# Editing an antibody against a DUF2917 protein

The target is a DUF2917 domain-containing protein from Burkholderiales. Its binding site spans several strands and their adjoining loops, mixing hydrophobic and charged side chains.

Target sequence: MLQLPTPLVLQLSDGQLLRWTQAMAVTLRVIAGRVWVTRPGDPDDHFLDAGDQLKIDARSRALIGAEGEARVAVDAA

Starting antibody Fv: VH: QVKLVQSGAEVKKPGASVKVSCKASGYSFTKSVIAWVRQAPGQGLEWIGEIATKRGAKNYAQKFQGRATMTADTSTSTVYMELSSLRSEDTAVYYCARVSRRDLVIDVWGQGTTVTVSS VL: DIQMTQSPSSLSASVGDRVTITCQASQDIDDLLNWYQQKPGKAPKLLIYYANKLQSGVPSRFSGSGSGTDYTFTISSLQPEDIATYYCQQDGIFPMTFGGGTKVEIK

The two are predicted to dock like this:
């Protein structure tokens, strides 16, 4: 069983793409900056600003892209 | 029909760079991710990286950081991959491939571009 | 990086035979495993994704199973057009990695 280190904060640079492939469900919470998130099967990307959240289901994956510098907390769902 | 068409074969000397193009058609280019995978002669497959085509966000395998550069041109629905400081071990067929939006899985591959690095 | 150990490296079988190929991951990849077919001189083609889901347009004689670290690809009745090299590929732990391939030939 994989465990998230807590607190987990991702630092993304402008133009950075991150592939999220963890088994457990998580909530992405934007601390600073702006990101977009692609979840499997969603018709459109989710754009998130500071203060926004998005759940990633267990046994799923996502792509996270930064627009400018961004910081994203990964919380256990 | 979803289709990825790549540029033609290249012969390069060690130390040079190569830039391979990959033109997409038959789907919404700006909603997708294009991966690059190579296959050396008689060898298996090696992932190089991927680019989200809408804004050019990129993700490289550590082995290729600093040598590979991917770009996307939405006006022509084309992705480019440039590999610098070529060595003989970079001789391979280079594939572009679409990452499906439904499952985030590589589902459609280009025909491949042979890059030969020889002195 | 996750090592994908694919066995056997090659095999020969008769038309109609059941063919089984295995893939072992160095860590649990949580069913995030795909299977590709590559015919000589051609690009790979996706057959199976998410361990056991059949890609659209792929014949039902192809199947996948397994979990955790151990995965199996099966051709229930080998056909002449199935001569190819087969690769597993994991996407459970970044970066994605491929198995070494299994070359399938007809006796």
């Amino acid at each position: 069983m994989l465990q998230l280190p807590t607190p987990l904060v991702l630092q993304l640079s402008d133009g950075q793409l991150l592939r999220w492939t963890q088994a457990m469900a998580v909530t992405l919470r934007v601390i600073a900056g702006r990101v977009w998130v692609t979840r499997p099967g969603d018709p459109d990307d989710h754009f998130l600003d500071a203060g926004d959240q998005l759940k990633i289901d267990a046994r799923s994956r996502a792509l996270i892209g930064a627009e400018g510098e961004a910081r994203v907390a990964v919380d256990a769902a | 029909q979803v289709k990825l068409v790549q540029s033609g074969a290249e012969v390069k000397k060690p130390g040079a760079s190569v830039k391979v193009s990959c033109k997409a058609s038959g789907y919404s280019f700006t909603k997708s991710v294009i991966a690059w995978v190579r296959q050396a002669p008689g060898q298996g497959l090696e992932w190089i990286g991927e680019i989200a085509t809408k804004r050019g966000a990129k993700n490289y395998a550590q082995k290729f950081q600093g040598r590979a550069t991917m770009t996307a041109d939405t006006s022509t629905s084309t992705v480019y991959m440039e590999l610098s400081s070529l060595r003989s071990e970079d001789t391979a067929v280079y594939y572009c491939a679409r990452v499906s939006r439904r499952d985030l899985v590589i589902d459609v591959w280009g025909q491949g571009t042979t890059v030969t690095v020889s002195s | 990086d996750i090592q994908m150990t694919q066995s056997p490296s090659s095999l020969s079988a008769s038309v109609g035979d059941r063919v089984t190929i295995t893939c072992q991951a160095s860590q649990d990849i949580d069913d995030l495993l795909n299977w590709y077919q590559q015919k000589p001189g051609k690009a790979p083609k996706l057959l199976i994704y998410y361990a056991n889901k059949l890609q659209s347009g792929v014949p039902s004689r192809f199947s996948g199973s397994g979990s955790g670290t151990d995965y199996t690809f099966t051709i229930s009745s080998l056909q002449p057009e199935d001569i190819a090299t087969y690769y597993c590929q994991q996407d459970g732990i970044f970066p994605m990695t491929f198995g070494g391939g299994t070359k399938v030939e007809i006796k």

The prefixes H: and L: mark the antibody's heavy and light chains, and unprefixed residues belong to the target. Numbering is sequential along each chain rather than following an antibody scheme. All structures and binding changes here are computed, and none is measured.

## Design 1

Problem: Does L:leucine 32 to tyrosine strengthen or weaken the complex? This CDR-L1 leucine only grazes Thr21 and Arg61.

Solution: It is predicted to strengthen it, and becomes the running best. Tyrosine rests against Arg61 and hydrogen-bonds to the backbone of Arg59 and Ser60. Its longer reach and hydroxyl probably outweigh the contacts lost elsewhere.

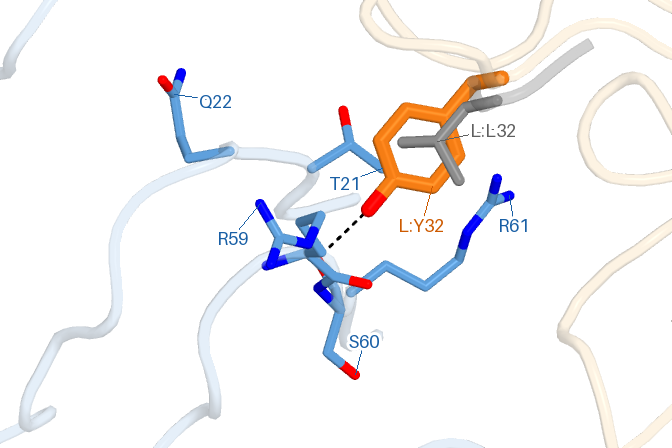
L:leucine 32 to tyrosine near Thr21, Arg59, Ser60 and Arg61, with the old side chain gray, the new orange and the target's residues blue. Each close-up shows one of several predicted models, with close polar atoms joined by dashes; the text goes by what most predictions agree on, which may be fewer bonds.

## Design 2

Problem: Good or bad for binding: L:glycine 92 to leucine? This CDR-L3 glycine lightly brushes Thr21.

Solution: Bad, by prediction, so glycine stays. Leucine meets Thr21, but L:Tyr32 loses its bond to Ser60. Hydrophobic bulk alone seems a poor match for this polar spot.

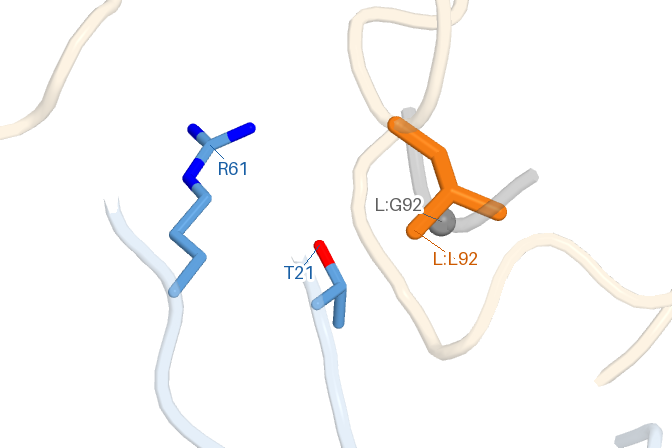
L:glycine 92 to leucine, with Thr21 and Arg61.

## Design 3

Problem: Does the antibody bind better with L:glycine 92 to histidine, again replacing that faint contact with Thr21?

Solution: Yes, predicted binding improves, and the edit is kept. Histidine lies against Thr21 and hydrogen-bonds to it through both side chain and backbone. That polar pairing is probably what leucine lacks.

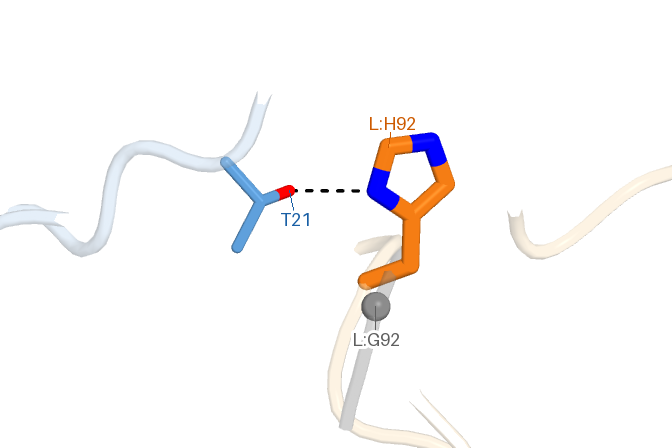
L:glycine 92 to histidine, beside Thr21.

## Design 4

Problem: Is H:asparagine 59 to valine likely to strengthen binding? This CDR-H2 asparagine sits against Leu17.

Solution: No, it is predicted to weaken it greatly, and is dropped. Valine still touches Leu17, but H:Glu50 no longer does, and H:Lys31 loses its salt bridge to Asp44. The asparagine's amide may help position the antibody, though the local contacts do not explain so large a loss.

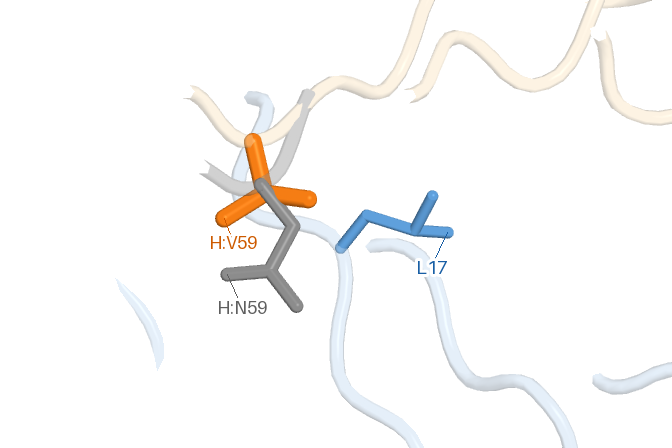
H:asparagine 59 to valine, beside Leu17.

## Design 5

Problem: Do H:arginine 55 to asparagine and L:histidine 92 to threonine strengthen or weaken the complex? The CDR-H2 arginine touches Phe47 and forms a salt bridge with Glu67, while the histidine bonds to Thr21.

Solution: They weaken the modelled complex sharply, and neither is kept. Asparagine scarcely reaches the target, and threonine touches Thr21 without hydrogen bonds. Both shorter side chains give up polar interactions, so either could be responsible.

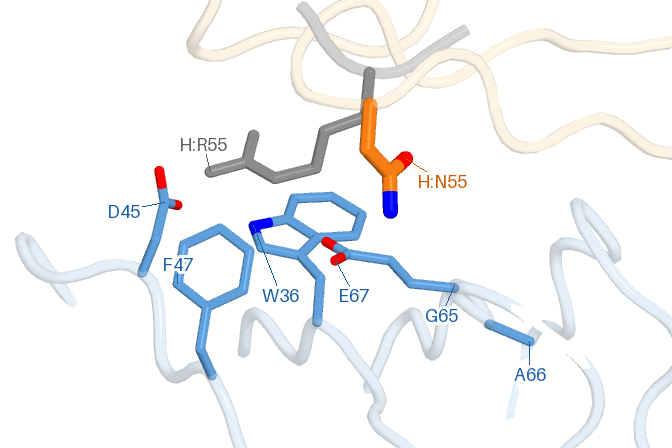
H:arginine 55 to asparagine, with Trp36, Phe47 and Glu67.

## Design 6

Problem: Good or bad for binding: H:arginine 55 to tyrosine? The arginine's partners are still Phe47 and Glu67.

Solution: Very bad in the prediction, so the running best stands. Tyrosine lies against Trp36 and Phe47 and hydrogen-bonds to Asp45. However, the Glu67 salt bridge disappears, and CDR-H3 loses contacts with Thr38, Arg39 and Gly41. These losses plausibly cost more than the ring gains.

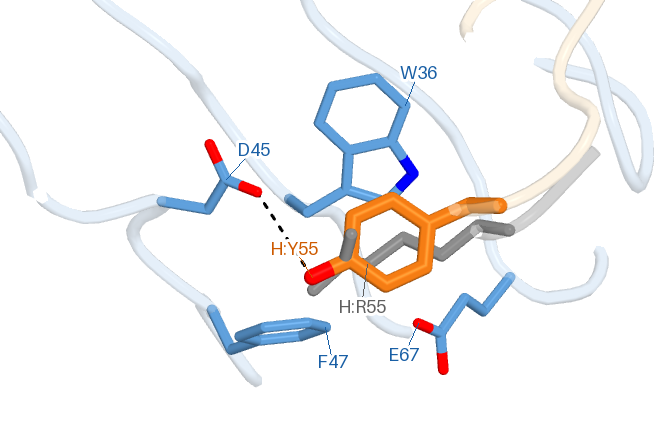
H:arginine 55 to tyrosine, with Trp36, Asp45, Phe47 and Glu67.

## Design 7

Problem: Does the antibody bind better with H:valine 33 to leucine and H:alanine 52 to phenylalanine? The CDR-H1 valine touches Leu63, and the CDR-H2 alanine touches Trp36.

Solution: Yes, computed binding improves, and both edits carry forward. Leucine keeps the Leu63 contact, while phenylalanine spreads across Leu17, Trp36, Thr38 and Leu63. Nearby, H:Lys54 gains a salt bridge to Asp45, and H:Arg55 loses its bridge to Glu67. Covering this largely hydrophobic patch probably helps, though neither edit can be credited alone.

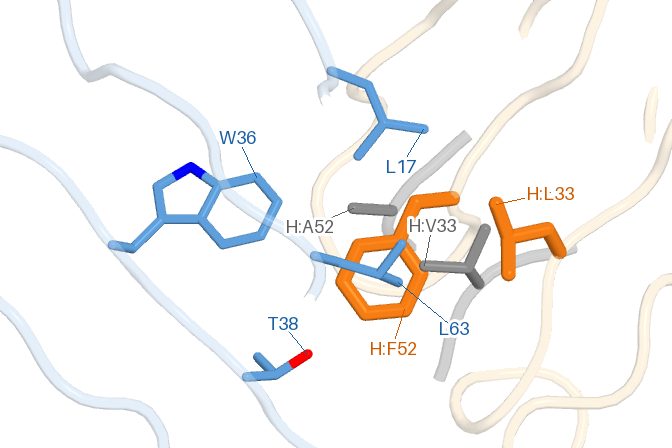
H:valine 33 to leucine and H:alanine 52 to phenylalanine, with Leu17, Trp36, Thr38 and Leu63.

## Design 8

Problem: Are H:phenylalanine 52 to leucine and L:aspartate 91 to threonine likely to strengthen binding? The ring covers the hydrophobic patch, while the CDR-L3 aspartate just brushes Arg19.

Solution: No, they are predicted to weaken it severely, and both are discarded. The antibody cannot be placed reliably on the target, so there are no new contacts to interpret. Losing the ring may matter, but so may losing the charge.

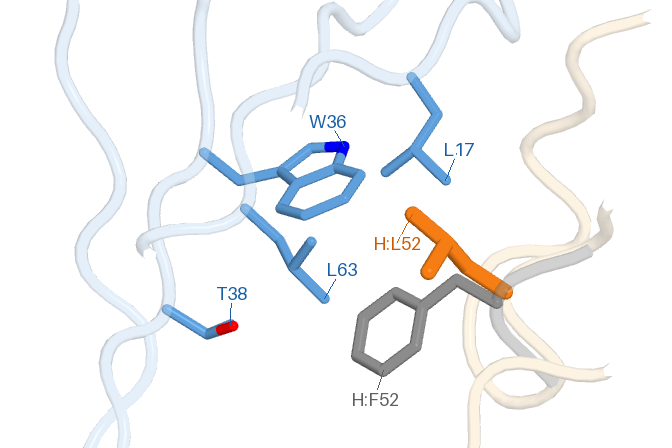
H:phenylalanine 52 to leucine, overlaid on the earlier design's pose, with Leu17, Trp36, Thr38 and Leu63.

## Design 9

Problem: Do H:leucine 33 to isoleucine and H:asparagine 59 to aspartate strengthen or weaken the complex? Leucine touches Leu63, while asparagine rests on Leu17 and now hydrogen-bonds to its backbone.

Solution: They greatly weaken the predicted complex and are dropped. Both positions keep their packing, but the bond from position 59 to Leu17 vanishes, and L:His92 loses some contact with Thr21. Aspartate lacks the amide's hydrogen-bond donor, as valine does, which could explain both results. Isoleucine may also contribute.

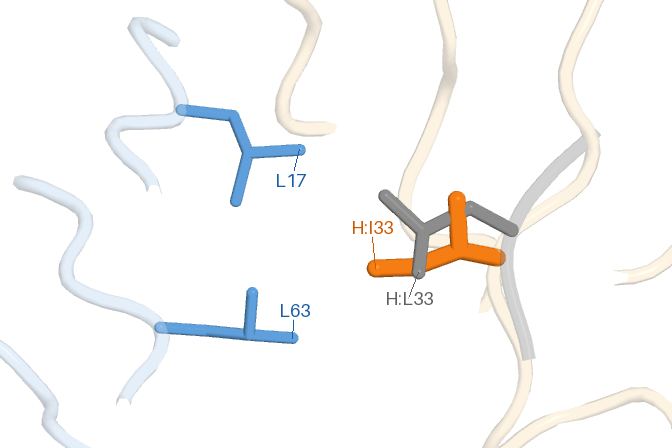
H:leucine 33 to isoleucine, with Leu17 and Leu63.

## Design 10

Problem: Good or bad for binding: H:arginine 55 to methionine? Arginine now lies against Trp36 and Phe47 and forms a salt bridge with Asp45.

Solution: Neither, as predicted binding is about the same, and arginine stays. Methionine touches Trp36 and Asp45 without a salt bridge, suggesting that positive charge here is dispensable in this setting.

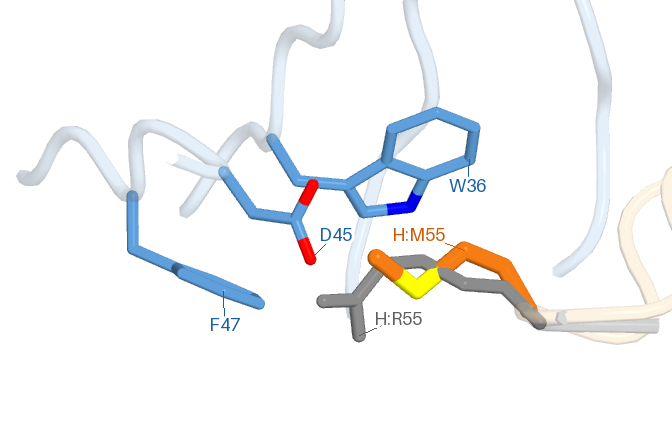
H:arginine 55 to methionine, with Trp36, Asp45 and Phe47.

## Design 11

Problem: Does the antibody bind better with H:phenylalanine 52 to asparagine? The ring contacts Leu17, Trp36, Thr38 and Leu63.

Solution: No, it is expected to bind far worse, so phenylalanine remains. No dependable bound structure emerges. A small polar side chain probably cannot replace a broad ring on this hydrophobic surface.

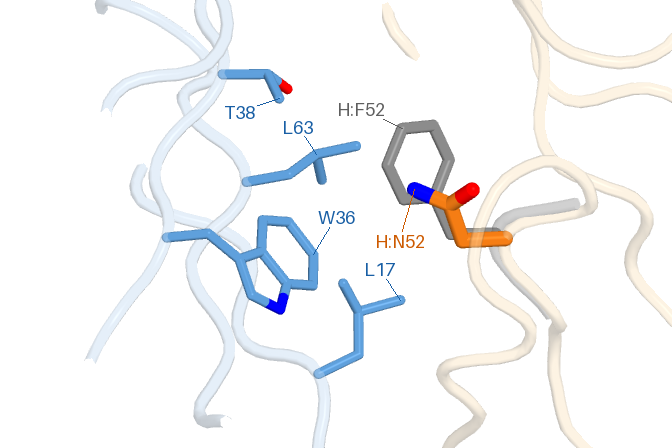
H:phenylalanine 52 to asparagine, overlaid on the earlier design's pose, with Leu17, Trp36, Thr38 and Leu63.

## Design 12

Problem: Is H:arginine 55 to tyrosine likely to strengthen binding in the current running best? Arginine contacts Trp36 and Phe47 and pairs with Asp45.

Solution: Yes, the prediction improves, and tyrosine is kept. It nestles against Trp36, Asp45 and Phe47 and hydrogen-bonds to Asp45, much as in design 6. The difference probably lies in its surroundings: there is no Glu67 salt bridge left to lose, and H:Phe52 may support the aromatic packing around Trp36.

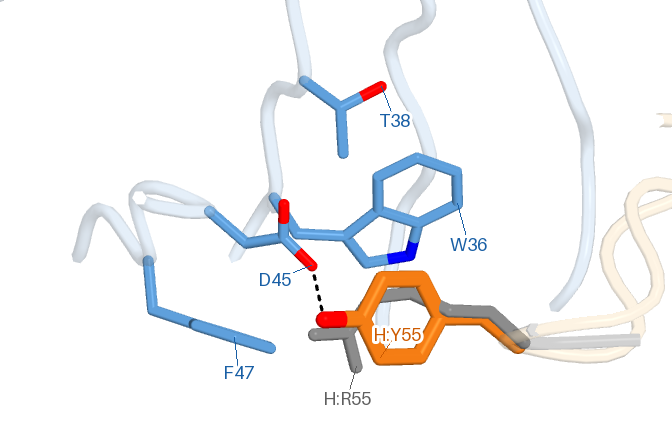
H:arginine 55 to tyrosine, with Trp36, Thr38, Asp45 and Phe47.

## Design 13

Problem: Do H:valine 99 to alanine, in CDR-H3, and L:aspartate 91 to asparagine strengthen or weaken the complex? Both existing residues only skim Arg19.

Solution: They weaken the modelled complex greatly, and neither carries forward. Alanine makes no consistent target contact, while asparagine hydrogen-bonds to Arg19 and, through its backbone, to Arg61. These contacts do not explain the loss. Removing negative charge near the arginines, or support within CDR-H3, might.

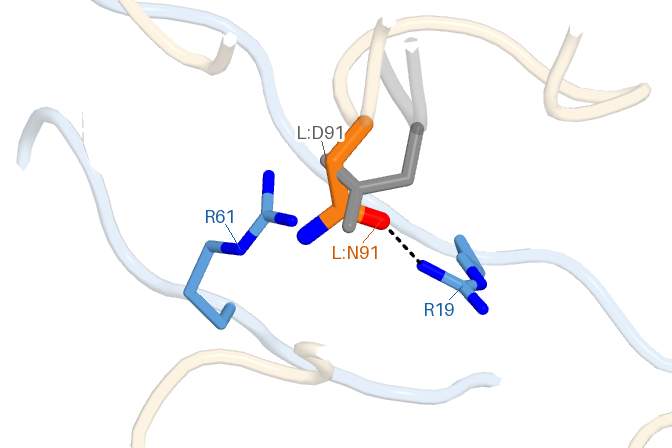
L:aspartate 91 to asparagine, with Arg19 and Arg61.

## Design 14

Problem: Good or bad for binding: L:histidine 92 to leucine? Histidine both touches and hydrogen-bonds to Thr21.

Solution: Bad, as computed, so histidine stays. Leucine leaves Thr21 and leans on Arg59 and Arg61 instead. As in design 2, nonpolar contact appears insufficient here.

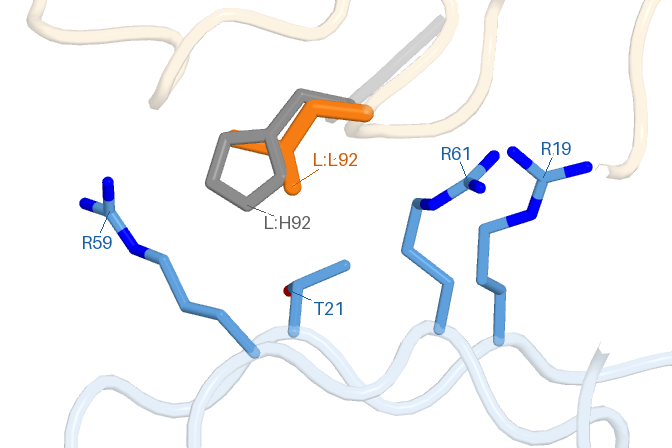
L:histidine 92 to leucine, with the old antibody overlaid on the new pose, near Thr21, Arg59 and Arg61.

## Design 15

Problem: Does the antibody bind better with L:phenylalanine 94 to tyrosine? This CDR-L3 phenylalanine has no lasting contact with the target.

Solution: Yes, predicted binding improves, and the edit is kept. Tyrosine settles against Leu18 and Arg19, although H:Asn59 loses its packing with Leu17. The hydroxyl may help the ring sit at this partly polar edge, but no hydrogen bond is evident.

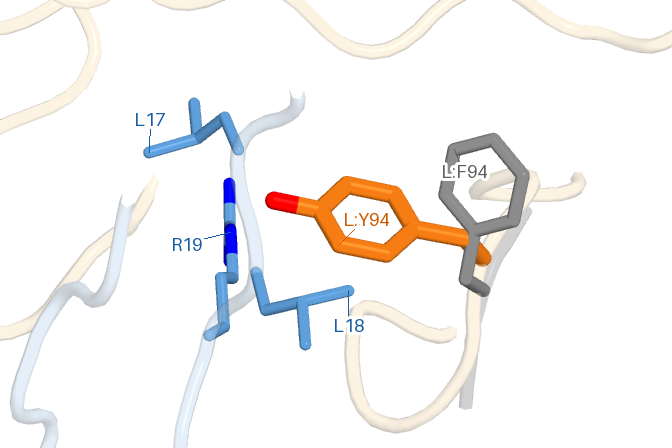
L:phenylalanine 94 to tyrosine, with Leu17, Leu18 and Arg19.

## The overall best

Design 15 is the overall best, with a confidently modelled interface and far better predicted binding than the start. It carries H:Leu33, H:Phe52, H:Tyr55, L:Tyr32, L:His92 and L:Tyr94.

Final sequence: VH: QVKLVQSGAEVKKPGASVKVSCKASGYSFTKSLIAWVRQAPGQGLEWIGEIFTKYGAKNYAQKFQGRATMTADTSTSTVYMELSSLRSEDTAVYYCARVSRRDLVIDVWGQGTTVTVSS VL: DIQMTQSPSSLSASVGDRVTITCQASQDIDDYLNWYQQKPGKAPKLLIYYANKLQSGVPSRFSGSGSGTDYTFTISSLQPEDIATYYCQQDHIYPMTFGGGTKVEIK

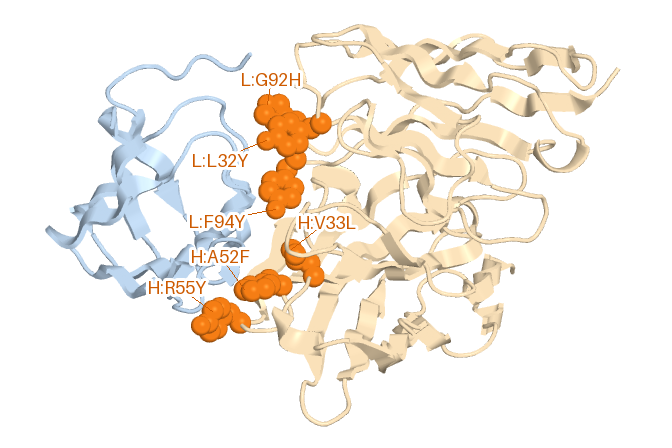
The whole final complex, with the target pale blue, the antibody pale orange and side chains that differ from the start as orange spheres.

## What this target wants

The predictions favor aromatic cover for the hydrophobic strand surface. H:Phe52 spans Leu17, Trp36 and Leu63, with aliphatic H:Leu33 also on Leu63. Tyrosine at H:55, reaching Trp36, Phe47 and Asp45, is favored only once that pair is present.

Around this patch, they favor rings with polar groups: L:Tyr32 and L:His92 at Thr21, and L:Tyr94 at Leu18 and Arg19. Unchanged residues complete the modelled interface. H:Glu50, H:Lys54 and L:Asp30 form salt bridges with Arg19, Asp45 and Arg59, respectively. H:Lys58 and H:Asn59 bond to the backbone of the Leu17 strand, while H:Arg101 and H:Leu104 engage the area around Arg61 and Leu63.

The predictions disfavor a small polar residue at H:52, loss of the amide at H:59, and leucine at L:92. Replacing L:Asp91 also looks risky, although that evidence comes only from paired edits.